The target is an ESAT-6-like protein from Paenibacillus: MVSPGDISSAARKVHNEAMDLKNTERVFSRMLGGIDTWWKGQAGKAFAQDYNQQAKRAMERLYGEMENMKSGLDRLASEVRSADEQRRRKELLERQRKALK

The starting design is an 82-residue minibinder: DDDDDDDDPEDGAARLRVKLLKARLGKIARLLEKIRAEEAEIIEELGDDDDEDEELAEIIETAEDAIEKIDELLEQIGEFLS

The site is a long, largely helical surface. Its hydrophobic stripe includes target Leu21, Phe28, Met59, Leu62 and Met69, with Trp38 and Trp39 at one end and charged residues such as Lys13, Glu17, Arg61 and Glu65 along the edges. The binder lays two helices against it. All structures and binding effects here are model predictions, and experiments might show otherwise. Each variant is compared with the parent, the best design up to that point.

We begin with binder isoleucine 42 to valine and leucine 46 to tyrosine. Ile42 grazes target Val14, Met69 and Leu73, and Leu46 just reaches target Val2. Computed binding goes down. The variant cannot be placed reliably, and such light original contacts do not explain why.

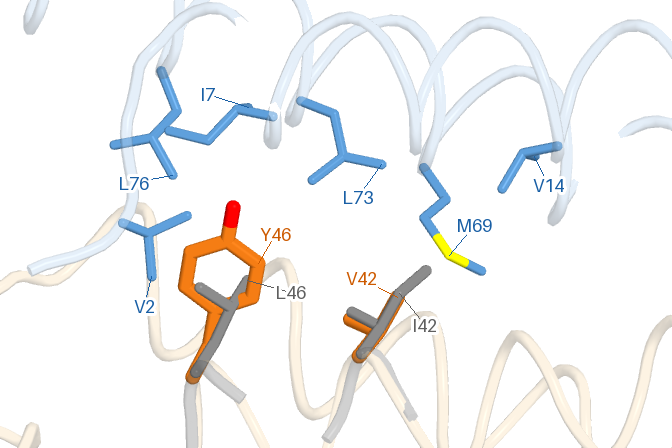
Isoleucine 42 to valine and leucine 46 to tyrosine, overlaid on the parent pose near target Val2, Val14 and Met69, with old side chains gray, new ones orange and target residues blue. Here and below, any dashes link polar atoms that lie close in one sampled model; a bond that most other predictions lack is treated as absent in the text.

Next come binder leucine 21 to valine and aspartate 65 to arginine. The leucine nestles among target Phe28, Met31, Leu32, Trp38 and Trp39, while the aspartate lies near the like-charged target Glu65. The pair is computed to be unfavorable, with no dependable pose. Valine may be too short for that cluster, though the arginine could also contribute.

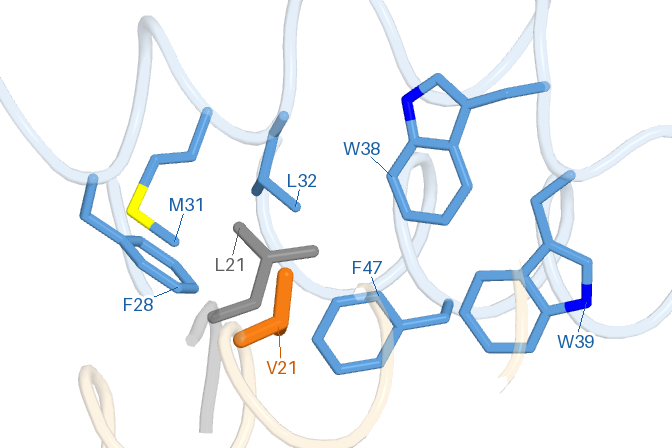
Leucine 21 to valine, among target Phe28, Met31, Leu32, Trp38 and Trp39.

Binder glutamate 38 to leucine is paired with leucine 56 to isoleucine. Glu38 forms a salt bridge with target Lys13 and sits close to target Glu17; Leu56 brushes target Leu76. This variant outperforms the parent in silico, and both mutations carry forward. Leu38 rests against target Lys13 and Val14, Ile56 packs against target Leu76, and binder Lys34 gains a salt bridge to target Glu17. Better nonpolar packing and less repulsion between acids probably repay the lost bridge, although the two mutations cannot be separated.

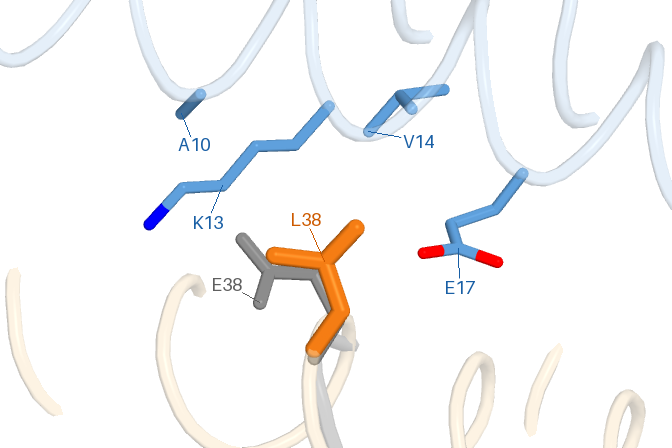
Glutamate 38 to leucine, beside target Lys13, Val14 and Glu17.

On this parent, leucine 21 goes to alanine and glutamate 39 to tyrosine. The leucine now contacts target Phe28, Met31 and Leu32, and the glutamate skims target Met66 and Met69. The mutations are predicted to destabilize the complex. The binder adopts another pose, with Ala21 on target Leu73 and Tyr39 on target Phe28 and Met59, perhaps because alanine cannot anchor the original one.

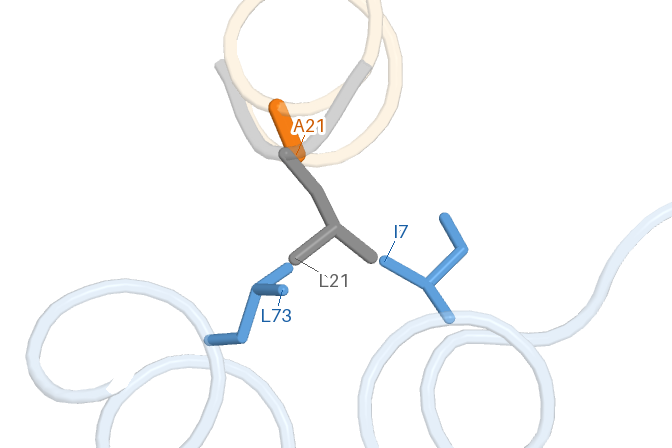
Leucine 21 to alanine, near target Ile7 and Leu73, with the parent overlaid on the variant's pose.

Midway along the binder's first helix, isoleucine 28 goes to asparagine and isoleucine 35 to threonine. Ile28 lies on target Thr24, Phe28 and Met59, and Ile35 on target Glu17, Leu21 and Met66. Computed binding goes down sharply, and no convincing pose emerges. Burying polar groups here likely costs them their water without supplying good hydrogen-bond partners.

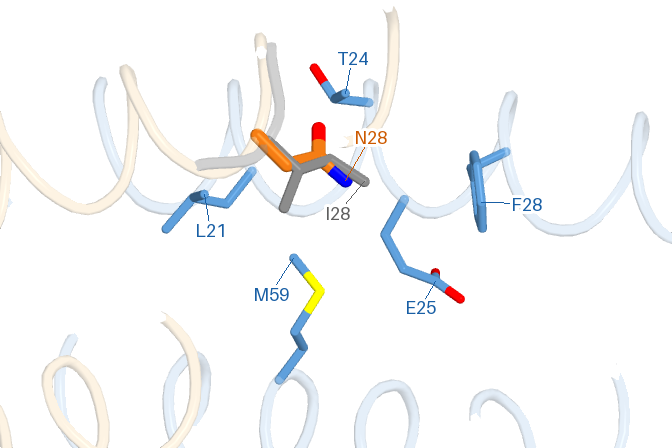
Isoleucine 28 to asparagine, with target Thr24, Phe28 and Met59.

Another variant takes binder leucine 38 to tryptophan and glutamate 39 to phenylalanine. Leu38 meets target Lys13 and Val14, while Glu39 lightly touches target Met66 and Met69. It underperforms badly in silico and has no settled placement. Two adjacent aromatics may be more than this stretch can accommodate.

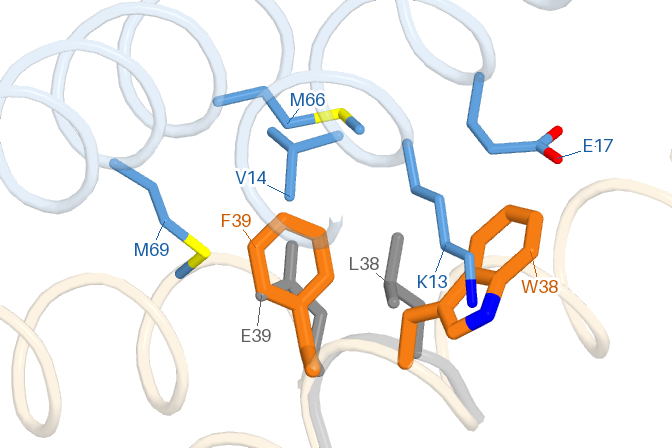
Leucine 38 to tryptophan and glutamate 39 to phenylalanine, overlaid on the parent pose near target Lys13, Val14, Met66 and Met69.

On the binder's second helix, isoleucine 59 goes to phenylalanine and threonine 62 to isoleucine. Ile59 sits against target Gly72, Leu73 and Leu76, and Thr62 against target Glu65 and Met69. The combination is computed to be strongly unfavorable, leaving the pose uncertain. A glycine lets helices approach closely, so a phenyl ring opposite it could wedge them apart, and the larger residue at 62 may add crowding.

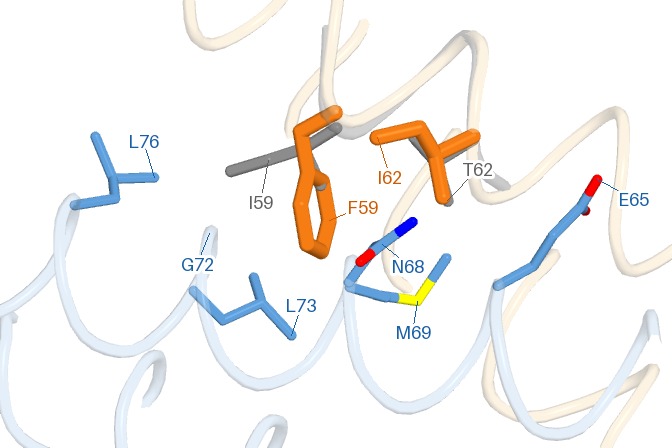
Isoleucine 59 to phenylalanine and threonine 62 to isoleucine, overlaid on the parent pose near target Glu65, Met69, Gly72 and Leu76.

Binder leucine 38 to asparagine comes with glutamine 76 to leucine. Leu38 covers target Lys13 and Val14, and Gln76 hydrogen-bonds to the backbone of target Ala55. Here computed binding goes down. The pose shifts, putting Asn38 loosely by target Gln54 and Ala55 and the new leucine on target Lys13 and Val14. Binder Val18, Leu21 and Arg24 lose their respective contacts with target Trp39, Leu32 and Phe28. The patch around Val14 may prefer whichever leucine is available.

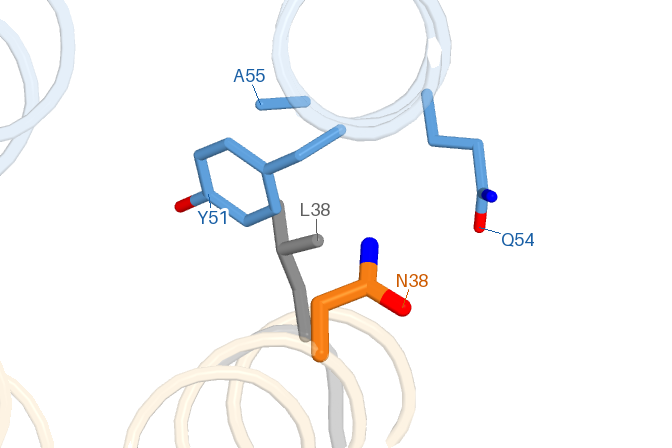
Leucine 38 to asparagine, near target Tyr51, Gln54 and Ala55, with the parent overlaid on the variant's pose.

Then binder leucine 38 goes to phenylalanine and alanine 66 to valine. The leucine sits on target Lys13 and Val14, and the alanine's backbone hydrogen-bonds to target Glu65. These are predicted to destabilize the complex severely. Without a trustworthy pose the cause is unclear, but both add bulk, and valine suits a helix less well than alanine.

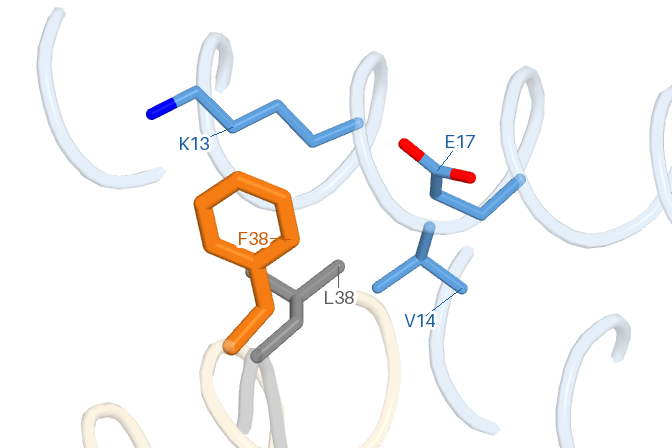
Leucine 38 to phenylalanine, overlaid on the parent pose near target Lys13, Val14 and Glu17.

Now take binder leucine 73 to glutamate and glutamine 76 to serine. The leucine lies across target Ala55, Ala58 and Met59, and the glutamine bonds to that Ala55's backbone. Computed binding falls steeply, with no clear docking arrangement. A charge on this nonpolar patch is probably costly, and serine may be too short to keep the hydrogen bond.

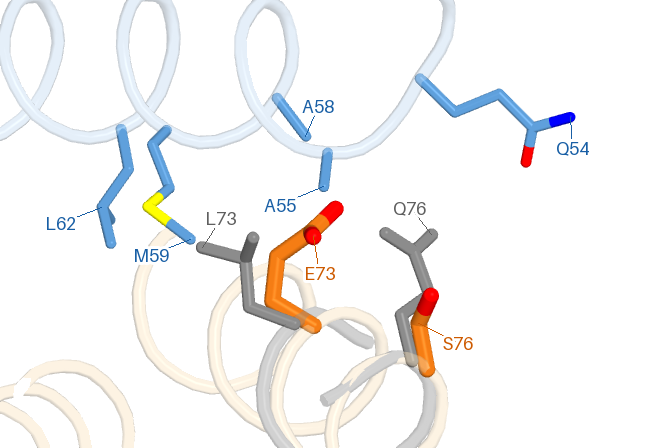
Leucine 73 to glutamate and glutamine 76 to serine, by target Ala55, Ala58 and Met59.

Binder leucine 25 to alanine is combined with leucine 38 to tryptophan. Leu25 contacts target Phe28, and Leu38 target Lys13 and Val14. The variant underperforms in silico. It docks differently, with Trp38 on target Tyr51 and Ala55 and Ala25 scarcely reaching target Met69. Lost packing at 25 and extra bulk at 38 could each disfavor the parent's pose.

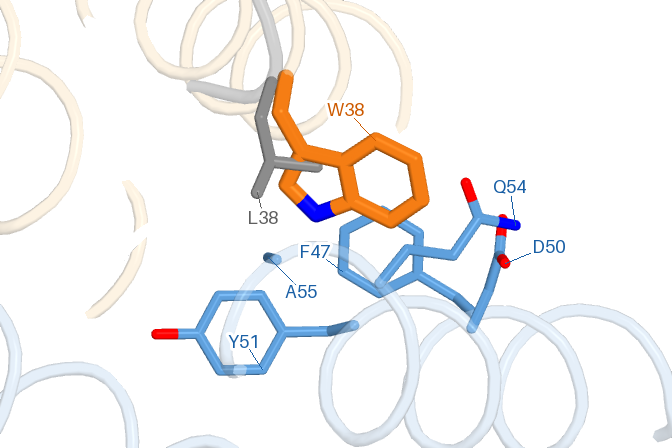
Leucine 38 to tryptophan, near target Tyr51 and Ala55, with the parent overlaid on the variant's pose.

The next mutations are binder lysine 27 to histidine and leucine 32 to phenylalanine. The old residues rest on target Thr24 and Leu21, respectively. Together they are computed to be highly unfavorable, and the binder's position is unresolved. Rigid rings may fit poorly where more adaptable chains lay.

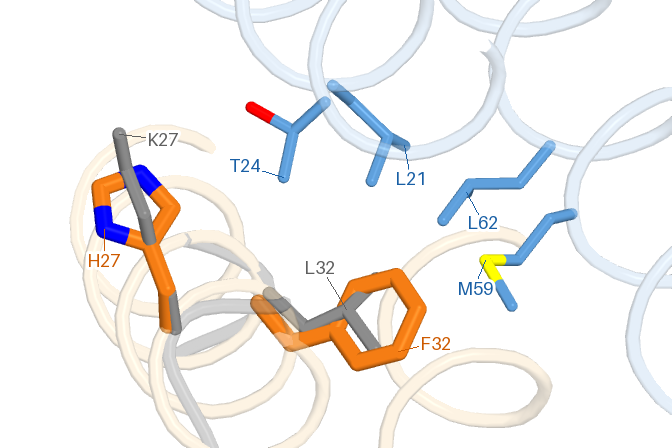
Leucine 32 to phenylalanine and lysine 27 to histidine, with target Leu21, Thr24, Met59 and Leu62.

Binder leucine 21 to methionine accompanies threonine 62 to serine. The leucine touches target Phe28, Met31 and Leu32, and the threonine target Glu65 and Met69. Computed binding declines. Met21 reaches target Phe28, Met31, Trp38 and Phe47, but Ser62 only grazes the threonine's partners, and binder Ala66 loses its hydrogen bond to target Glu65. The missing methyl at 62 may matter, though methionine could share the blame.

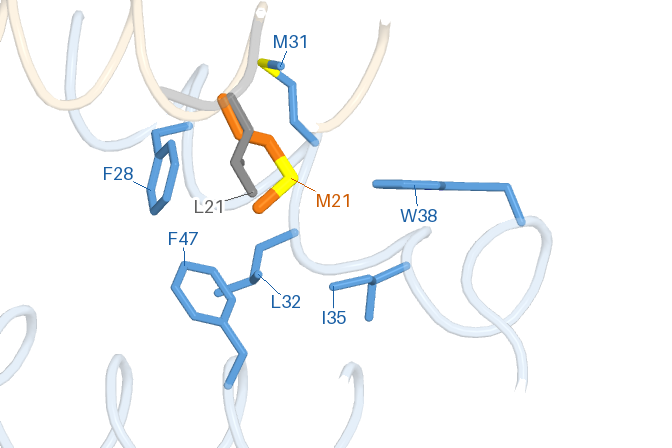
Leucine 21 to methionine, among target Phe28, Met31, Trp38 and Phe47.

Binder arginine 24 goes to tyrosine alongside lysine 69 to leucine. Arg24 lies over target Val27, Phe28 and Met31, while Lys69 leans on target Arg61 and forms a salt bridge with target Glu65. The pair is predicted to stabilize the complex greatly, and this variant becomes the parent. Tyr24 keeps the arginine's partners and adds target Thr24, and Leu69 fits against target Ala58, Arg61 and Leu62. Both replace a positive charge with a side chain suited to nonpolar surface. Together, that seems to outweigh losing the salt bridge, the Ala66 hydrogen bond and binder Leu21's contact with target Leu32.

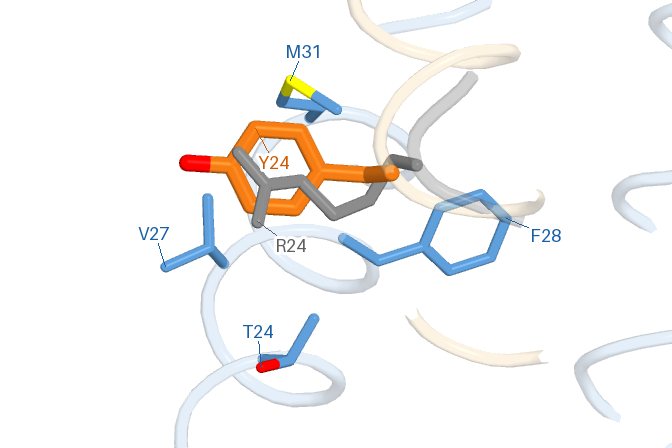
Arginine 24 to tyrosine, against target Thr24, Val27, Phe28 and Met31.

From there, binder arginine 17 goes to methionine and valine 18 to leucine. Both old residues contact target Trp38, and Val18 also meets target Trp39. Computed binding is essentially unchanged, so the parent stays. Met17 just brushes target Met31, Leu18 keeps only Trp39, and binder Leu25 loses contact with target Phe47. This end appears to tolerate some rearrangement.

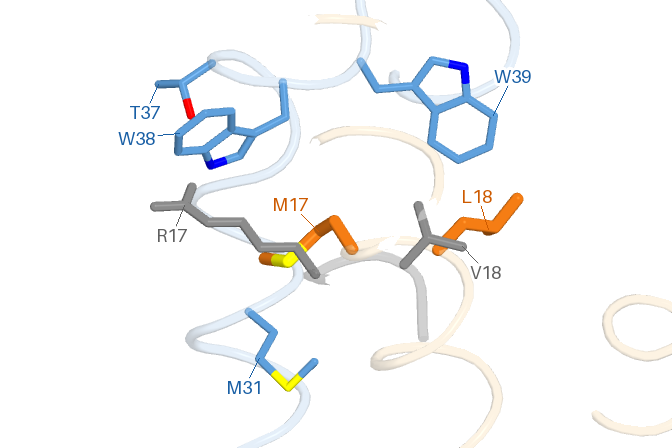
Valine 18 to leucine and arginine 17 to methionine, near target Met31, Trp38 and Trp39.

Binder glutamate 55 to threonine is joined by aspartate 65 to asparagine. Glu55 rests on target Leu76 near target Glu79, and Asp65 neighbors target Glu65. The result is about neutral in silico, and neither is kept. Thr55 retains the Leu76 contact and hydrogen-bonds to Glu79, Asn65 packs against Glu65, and binder Glu58 gains a salt bridge to target Arg75. Water may screen these edge charges enough that adjusting them matters little.

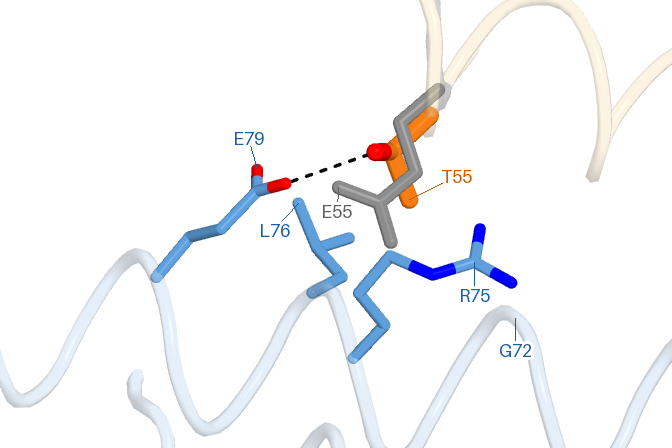
Glutamate 55 to threonine, by target Arg75, Leu76 and Glu79.

The best design overall carries Tyr24, Leu38, Ile56 and Leu69, has a confidently predicted interface, and far outperforms the start in silico: DDDDDDDDPEDGAARLRVKLLKAYLGKIARLLEKIRALEAEIIEELGDDDDEDEEIAEIIETAEDAIELIDELLEQIGEFLS

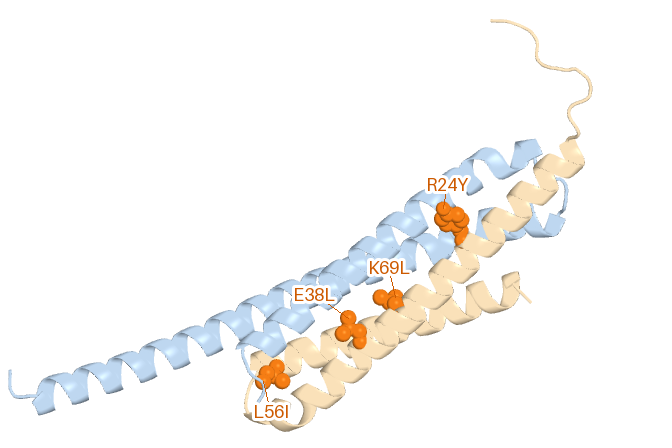
The whole final complex, with the target pale blue, the binder pale orange and side chains that differ from the start as orange spheres.

The predictions favor a continuous, closely fitted hydrophobic face. On the binder's first helix, that means Leu21, Tyr24, Leu25 and Ile28 around target Phe28, then Leu31, Leu32 and Ile35 around target Leu21, and Leu38 on target Val14. On the second, it means Ile56 and Ile59 by target Leu76, Thr62 on target Met69, and Leu69, Ile70 and Leu73 along the target's Ala55 to Leu62 stretch.

Computed gains come in variants that replace charges beside this stripe with leucine or, at 24, tyrosine, even at the cost of a salt bridge. The changes tried at binder 17, 18, 55 and 65 make little difference. The predictions disfavor shrinking core side chains, making them polar, or putting aromatics at binder 32, 38 or 59. Since every mutation comes with a partner, these preferences for individual positions remain inferences.